The binder covered a surface on the C-terminal part of its target, an SGNH/GDSL hydrolase family protein from Bacteroidota. There a short strand and the neighboring helices present a mix of hydrophobic, polar and charged side chains.

Target sequence: MSSYSLLCLGDSYTIGESVEPNENFPKQSVRLLNNDGYDFEAPEIIATTGWTTNELEDALKKSAVKNSFDFVTLLIGVNNQYRGITVEEYKPQFESLLKRAIQLANGQPSRVIVLSIPDWSVTPFAKDLDREKIAQQINSYNEVNQQLALEHHVNYIDITTSTREAISDLSLVAADGLHPSAKEYAKWAEKIYLAIKGQLQ

Starting minibinder, 84 residues: MLLDPRVSRADADDIEKTSDGDVLETFDVELDGVEYRVRILFDKRGNLIIAYAERIADGKRVPAQAIRPDPDDPDEIEVFVQED

Structure prediction before any mutation:
């Protein structure tokens, strides 16, 4: 008779920088599930704008989060790329977080969802930067987080391809010219909803 | 133990399209003498979203993952099934 719980771990792309809190993908995902007759609590979010893998891990160590959740999402690494942290350094840091996420999913890898990191090179914020280099670096981080998700038997959702549509559709970008709009987050939430629904059936 | 068959989207045993254009494709596969029903969800643009599976003999849900291993062959899917 208990409600299902969702924990979402990440950074600005999880907390929903530049959109209303009810428009971020965690809140939108739970709304889709509950509209379909599931009973989810409001999502718990451990995410802050600007966090790298290490900063998220430090916050988890200090958090009062409960011991387990029915589902856990992990979306982290854009700020590692932005700060020039190497893929070689990112890999073990991401793996440590992934193992923590599995623990928080009551030891069940099938209840963990890794989201690929967004490609911010397509946004107006990057208009004067080397967009091709940023996109290639994002790909290299996603090769690592996808490899790790596969090795640990965790679900992997590609949201990166969806974010690239912003090159030709600015309605997918929030007013700050960098972060996704509510409309883009809705596309991620739909994928998360379908993945969670699939695990529950 | 991870089980790792390759399937082709051309060989799907069932295809279900939602009103939103998402596509759920079903593949009945045999791995080491055990038959699994694998379902792979693609979005309306053809992106692979998630896979899940069940053992056909008893309907037991088993974890599964899917990837496209060859960028030059978008119909080729590699499936991983995890037995507990």
């Amino acid at each position: 008779m208990s409600s299902y719980s969702l924990l979402c771990l990440g950074d600005s792309y999880t907390i929903g920088e530049s959109v209303e809190p009810n428009e971020n993908f965690p809140k939108q995902s739970v709304r889709l599930l509950n509209n379909d007759g599931y009973d989810f609590e409001a999502p718990e979010i451990i995410a802050t704008t600007g966090w790298t893998t290490n900063e998220l891990e430090d916050a988890l160590k200090k958090s009062a989060v409960k011991n387990s959740f029915d589902f856990v999402t992990l979306l982290i690494g854009v700020n590692n790329q932005y700060r020039g942290i190497t893929v070689e350094e990112y890999k073990p840091q991401f793996e440590s977080l992934l193992k923590r996420a599995i623990q928080l999913a009551n030891g069940q890898p099938s209840r963990v969802i890794v989201l690929s990191i967004p490609d911010w090179s397509v946004t107006p914020f990057a208009k004067d930067l080397d967009r091709e280099k940023i996109a290639q670096q994002i790909n290299s981080y996603n090769e690592v987080n996808q490899q790790l998700a596969l090795e640990h038997h965790v679900n992997y959702i590609d949201i990166t391809t969806s974010t690239r549509e912003a090159i030709s559709d600015l309605s997918l970008v929030a007013a700050d010219g960098l972060h996704p709009s509510a409309k883009e987050y809705a596309k991620w939430a739909e994928k998360i909803y379908l993945a969670i629904k699939g695990q529950l059936q | 133990m991870l089980l790792d068959p390759r399937v082709s989207r051309a060989d799907a045993d069932d295809i279900e399209k939602t009103s939103d254009g998402d596509v759920l494709e079903t593949f009945d596969v045999e791995l080491d003498g055990v038959e699994y029903r694998v379902r792979i969800l693609f979005d309306k643009r053809g992106n692979l979203i998630i896979a899940y599976a069940e053992r056909i003999a008893d309907g037991k849900r088993v974890p599964a993952q899917a990837i496209r291993p060859d960028p030059d062959d978008p119909d080729e899917i590699e499936v991983f099934v995890q037995e507990d």

Every structure and outcome here was predicted by a model, and none was tested at the bench. Each mutant was made from the best design up to that point, the working design. Substitutions always refer to the binder.

## Mutant 1

Given Arg61Gln/Ile67Ser/Gln82His, the model expected weaker binding than for the starting design. Binder Arg61 had hydrogen-bonded to the backbone of target Gly198, Gln199 and Gln201, and binder Gln82 to target His153, while position 67 had no steady contact. Disturbing those bonds may have mattered, but the mutant could not be placed reliably, so its own contacts were unknown.

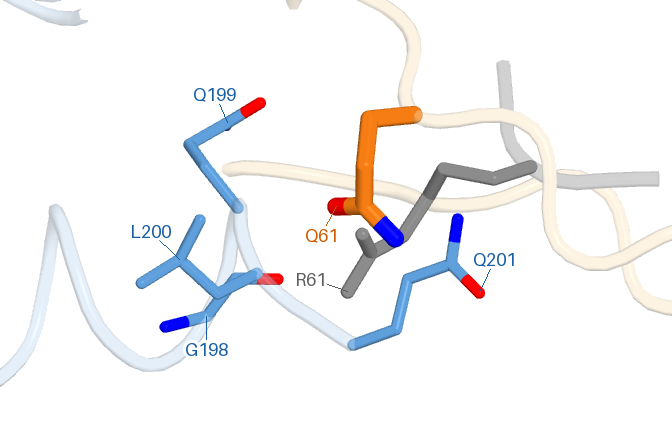
Arg61Gln near target Gly198 to Gln201, with the old side chain gray, the new one orange and target residues blue. These views use one predicted model apiece and draw its polar contacts as dashes; the description keeps to bonds found in a majority of the models.

## Mutant 2

With Leu2Ile/Arg61His/Val62Leu, predicted engagement of the target waned. Of the three original residues, only Arg61 had touched the target steadily. Histidine's shorter reach was therefore a plausible cause, though no dependable structure emerged to confirm it.

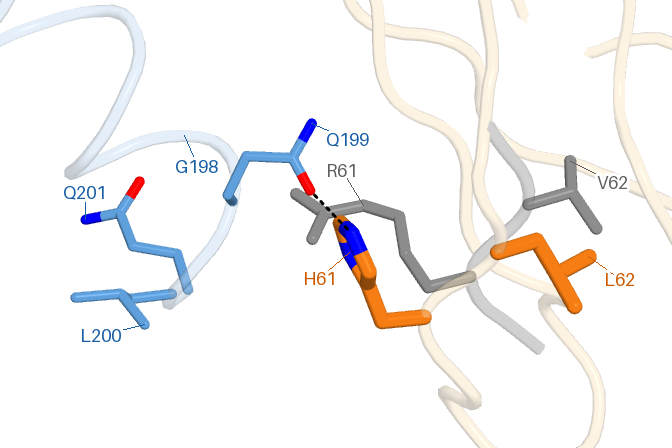
Arg61His/Val62Leu beside target Gly198 to Gln201.

## Mutant 3

The computed effect of Leu41Phe/Gln65Tyr/Gln82Asn on binding was strongly negative. Binder Leu41 had rested on target Leu194, and binder Gln65 on target Leu150. Aromatic rings might have crowded those spots, and asparagine might have fallen short of target His153, but the mutant's placement was too uncertain to tell.

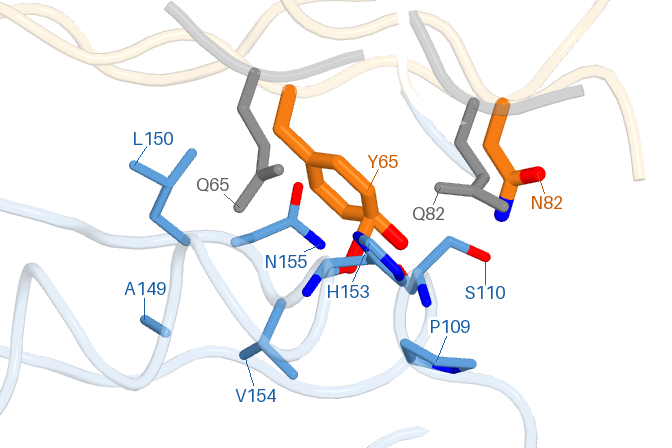
Gln65Tyr/Gln82Asn with target Leu150, His153 and their neighbors.

## Mutant 4

Following Asp43Asn/Ile49Met/Arg61Gly, the modelled complex was far less stable and had no well-defined arrangement. Binder Ile49 had lain against target Lys191, which binder Asp43 only grazed. Glycine removes the side chain and tends to destabilize strands, so the binder's own sheet may also have suffered.

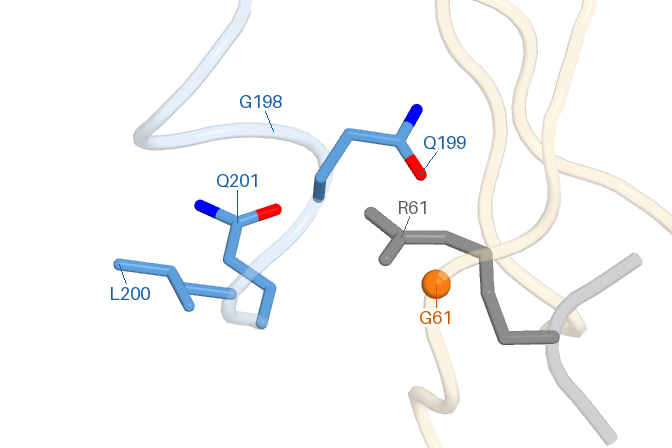
Arg61Gly opposite target Gly198 to Gln201.

## Mutant 5

Leu41Lys/Asp43Glu/Arg45Ser was predicted to reduce affinity sharply. It put a charge where leucine had met target Leu194 and removed the arginine that paired with target Glu165. Either could have been costly, and without a trustworthy complex neither could be singled out.

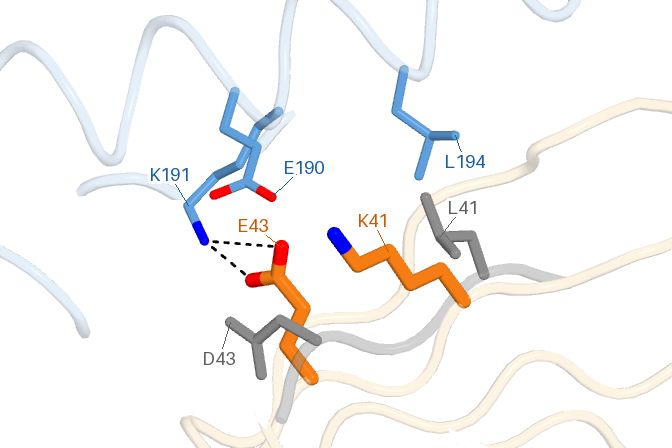
Leu41Lys/Asp43Glu near target Glu190, Lys191 and Leu194.

## Mutant 6

For Asp43Asn/Tyr52Met, predicted binding went steeply downward. Binder Tyr52 had covered target Gly198, where the absence of a side chain lets a ring approach the helix backbone. The starting interface may have relied on that ring or on the negative charge near target Lys191, but the new contacts were unresolved.

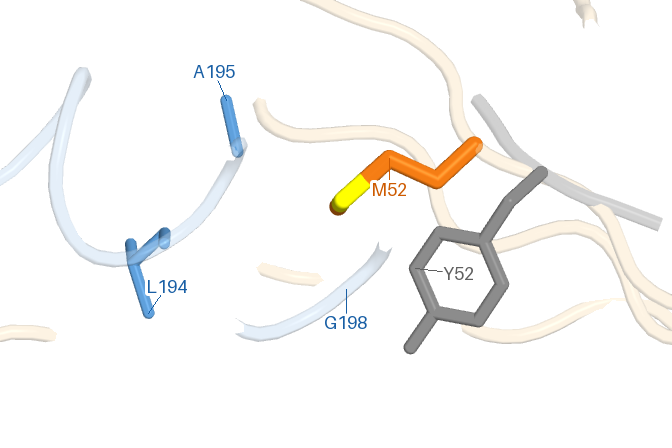
Tyr52Met with target Leu194, Ala195 and Gly198.

## Mutant 7

Given Asp20Asn/Leu41Gln/Ile67Tyr, the model expected greatly diminished binding and found no convincing fit. Asparagine should have eased the repulsion between binder Asp20 and target Glu190. Any such benefit was apparently outweighed, perhaps by putting polar glutamine opposite target Leu194.

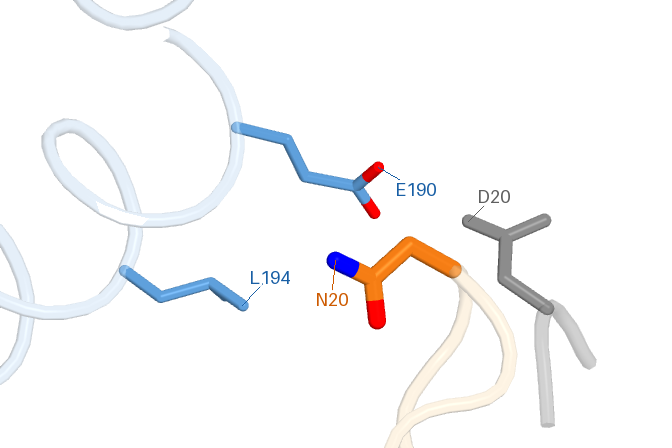
Asp20Asn near target Glu190 and Leu194, with the mutant laid onto the working design's pose.

## Mutant 8

Engagement by the Arg61His/Ile77Val/Phe80Ile mutant weakened in the prediction. Binder positions 77 and 80 had made no lasting target contact. As in mutant 2, losing the arginine's hydrogen bonds was a possible explanation, although the bound geometry remained uncertain.

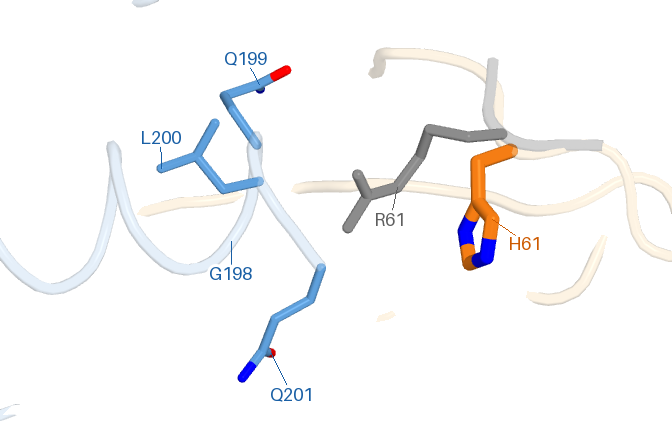
Arg61His near target Gly198 to Gln201, superimposed on the working design's pose.

## Mutant 9

Asp20Thr/Tyr52Gln/Arg61Leu had a large negative effect on modelled binding. It took away both the ring over target Gly198 and the hydrogen bonds to the target's terminal backbone. No reliable complex resulted, and removing the charge near target Glu190 evidently did not compensate.

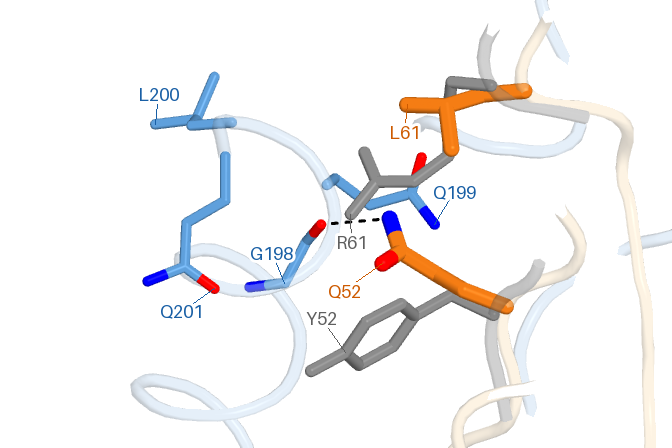
Arg61Leu/Tyr52Gln facing target Gly198 to Gln201.

## Mutant 10

After Asp20Asn/Tyr52His/Gln65Arg, the complex was predicted to be much less stable. A smaller, more polar ring at target Gly198 or a charge beside hydrophobic target Leu150 could have been responsible. The model did not settle on an arrangement that could distinguish them.

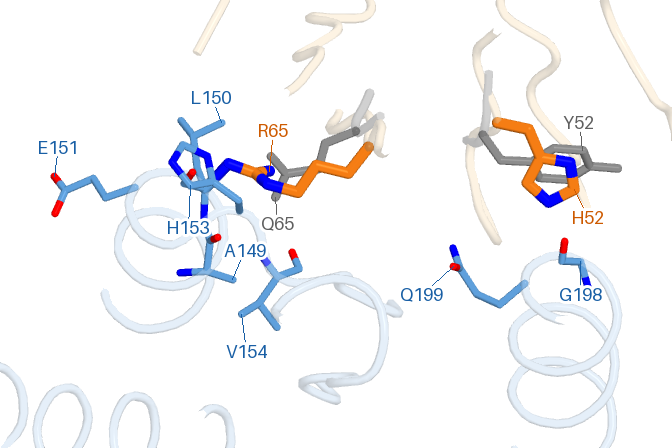
Tyr52His/Gln65Arg with target Leu150, His153, Gly198 and nearby residues.

## Mutant 11

Leu41Val/Pro63Arg/Ile67Thr was computed to be an affinity-reducing change. Only binder Leu41 had made steady contact, and the shorter valine may have reached target Leu194 less well. Replacing proline could also have altered the backbone, but the mutant's position on the target was unclear.

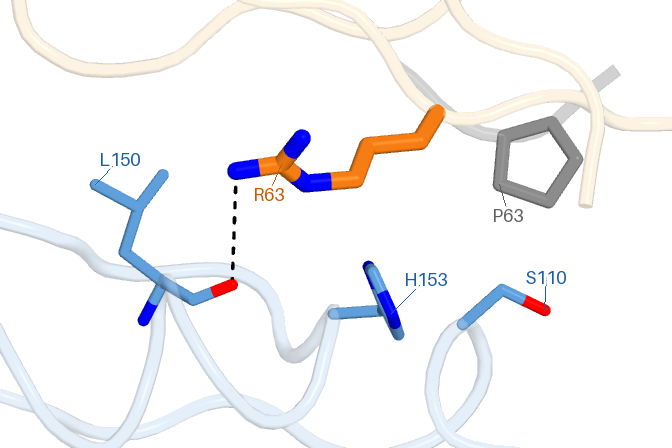
Pro63Arg near target Ser110, Leu150 and His153.

## Mutant 12

With Arg61Leu/Ile67His, expected binding fell a long way, and no credible docked structure was found. Leucine's side chain cannot make arginine's hydrogen bonds to the target's C-terminal backbone, which may have hurt when nothing else supplied them. The starting sequence was still the working design.

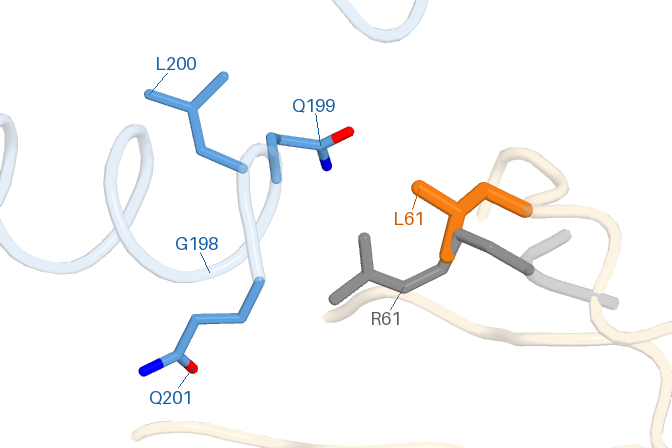
Arg61Leu alongside target Gly198 to Gln201.

## Mutant 13

Given Ile50Phe/Glu54Lys/Gln82Met, the model expected greatly improved binding, and this became the working design. Binder Ile50 had touched target Asn155, whereas Phe50 nestled against target Ile157, Lys191, Leu194 and Ala195. That largely nonpolar patch between strand and helix suits an aromatic ring. Binder Met82 gave up the hydrogen bond to target His153 but lay against both it and target Leu150. Binder Lys54 made no steady contact.

Elsewhere, binder Ile49 gained a backbone-to-backbone hydrogen bond with target Asp158, and binder Asn47 and Asp20 met target Thr161 and Glu190, respectively. Binder Arg45 stopped packing against target Glu165, and binder Arg61 lost its bonds to target Gly198 and Gln199. The new ring looked like the main contributor, but it was never tested alone.

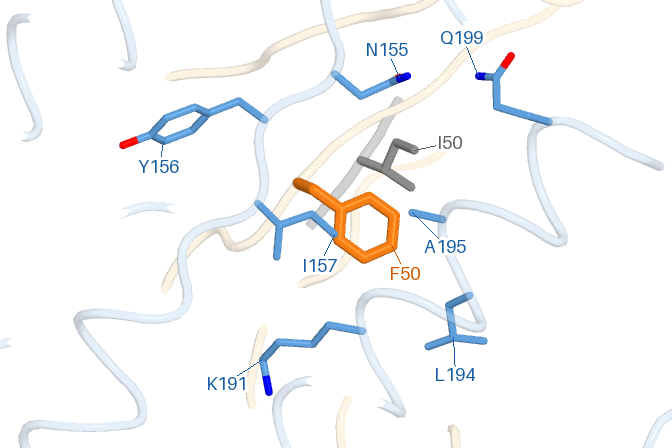
Ile50Phe among target Asn155, Ile157, Lys191, Leu194 and Ala195.

## Mutant 14

With Arg61Ala/Gln65His, predicted engagement intensified, and both substitutions were kept. Binder Ala61 still touched target Gln199 but lost the bond to target Gln201. Binder Lys54 now hydrogen-bonded to the backbone of target Gly198 and Gln201. The lysine seemed to have inherited the arginine's job, which could explain why replacing Arg61 was tolerated here, unlike in mutants that still carried Glu54.

Binder His65 traded a hydrogen bond to target Gln146 for one to the backbone of target Val154. It stayed against target Leu150 and Tyr156 and also reached Ala149.

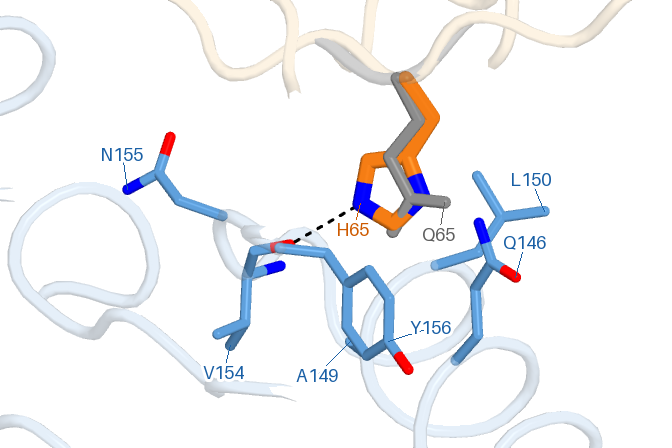
Gln65His with target Gln146, Ala149, Leu150, Val154 and Tyr156.

## Mutant 15

The effect of Asp4Glu/Ser19Met/Asp20Ser on computed binding was positive, and all three were carried forward. Binder Ser19 and Asp20 had only brushed target Glu190. Now Met19 hydrogen-bonded to it through the binder's backbone, and Ser20 bonded to it too. A small hydroxyl donor plausibly suited that carboxylate better than another acid, although binder Asp22 now sat near the same negative charge. Position 4 had no steady contact before or after.

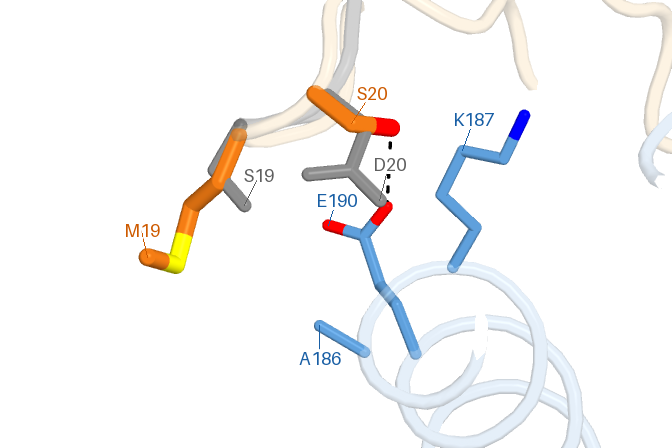
Asp20Ser/Ser19Met beside target Ala186, Lys187 and Glu190.

## Mutant 16

Following Leu48Ile/Val62Leu/His65Gln, the modelled complex was more stable, making this the working design. The restored Gln65 gave up histidine's bond to target Val154, hydrogen-bonded to both the side chain and backbone of target Gln146, and lay against target Leu150 and Tyr156. Binder Pro63 also gained contact with target Val154 and Asn155.

Binder position 48 still only skimmed target Asp158, and position 62 had no steady contact, so any help from them was probably indirect. The reversal suggested that histidine had not been essential to the gain in mutant 14.

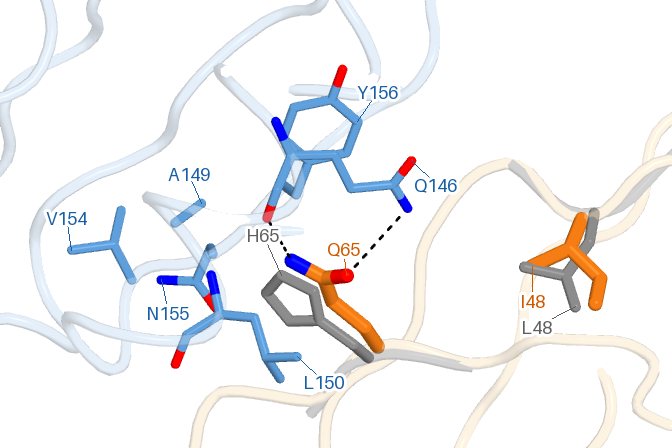
His65Gln/Leu48Ile, with target Gln146, Leu150, Val154 and Tyr156.

## Mutant 17

Ile40Val/Tyr52Asn/Ile67Arg was predicted to be roughly affinity-neutral and was not adopted. Binder Asn52 lost tyrosine's contact with target Gly198 and scarcely reached target Ala195, while positions 40 and 67 remained without steady contacts. The contacts did not explain why this cost so little. Perhaps the remodelled interface depended less on the ring.

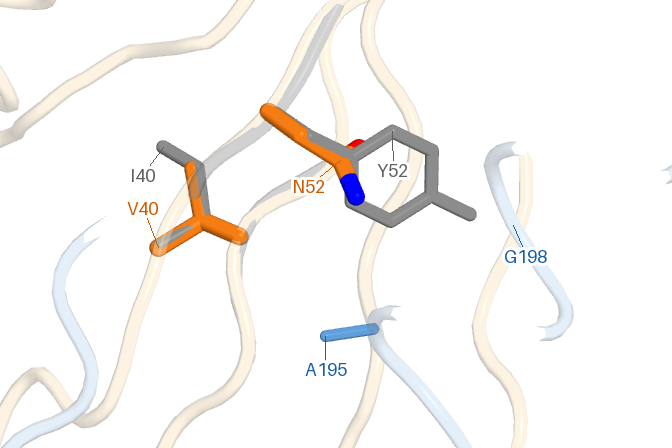
Tyr52Asn/Ile40Val, with target Ala195 and Gly198.

## Mutant 18

For Ile15Val/Arg39Gln/Phe80Ile, predicted binding stayed about level, and the working design was retained. Binder Phe80 had by now been resting on target Leu150. Ile80 hardly touched it, and binder Gln65 lost its contact there as well. Position 39 exchanged a marginal contact with target Gln201 for one with Gly198, and position 15 had no steady partner. Some packing around target Leu150 thus appeared dispensable.

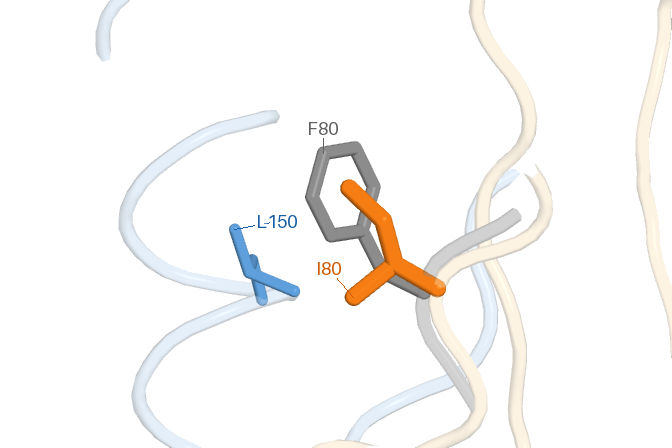
Phe80Ile next to target Leu150.

## The resulting design

The best design overall was mutant 16, predicted to bind far better than the start. It carried Asp4Glu/Ser19Met/Asp20Ser/Leu48Ile/Ile50Phe/Glu54Lys/Arg61Ala/Val62Leu/Gln82Met, and its interface was modelled with confidence.

Final sequence: MLLEPRVSRADADDIEKTMSGDVLETFDVELDGVEYRVRILFDKRGNIIFAYAKRIADGKALPAQAIRPDPDDPDEIEVFVMED

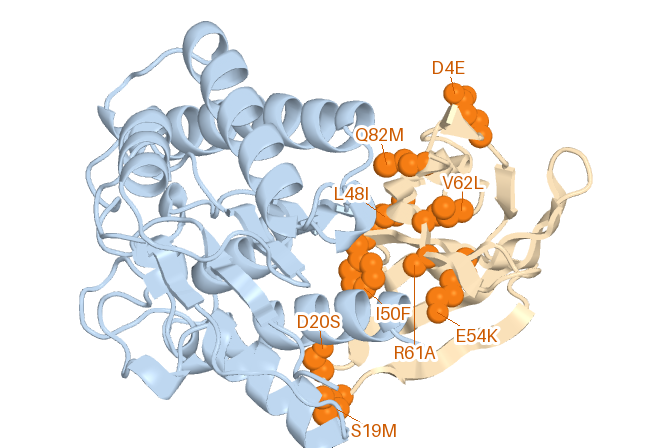
The final complex, with the target pale blue, the binder pale orange and side chains that differ from the start as orange spheres.

## What this target wanted

The predictions favored a hydrophobic center ringed by hydrogen bonds. At the center, an aromatic side chain at binder position 50 met target Ile157, Lys191, Leu194 and Ala195. It was supported by binder Leu41 on target Leu194 and by the backbone of binder Ile49 bonding to target Asp158. Toward target Gln146, Leu150 and His153, the favored binder residues were a hydrogen-bonding glutamine at 65 and a nonpolar methionine at 82, with Pro63 packed nearby.

At the edges, the model preferred a small neutral donor at binder position 20 for target Glu190. It also favored a long, positively charged donor for the target's C-terminal backbone, supplied first by binder Arg61 and later by Lys54.

The predictions argued against leaving that backbone without a donor, keeping an acid at position 20, or replacing Leu41, since every mutant with a substitution there fared worse. The rings at binder positions 52 and 80 seemed negotiable in the improved interface. Because substitutions always came in groups, each of these single-position preferences remained an inference.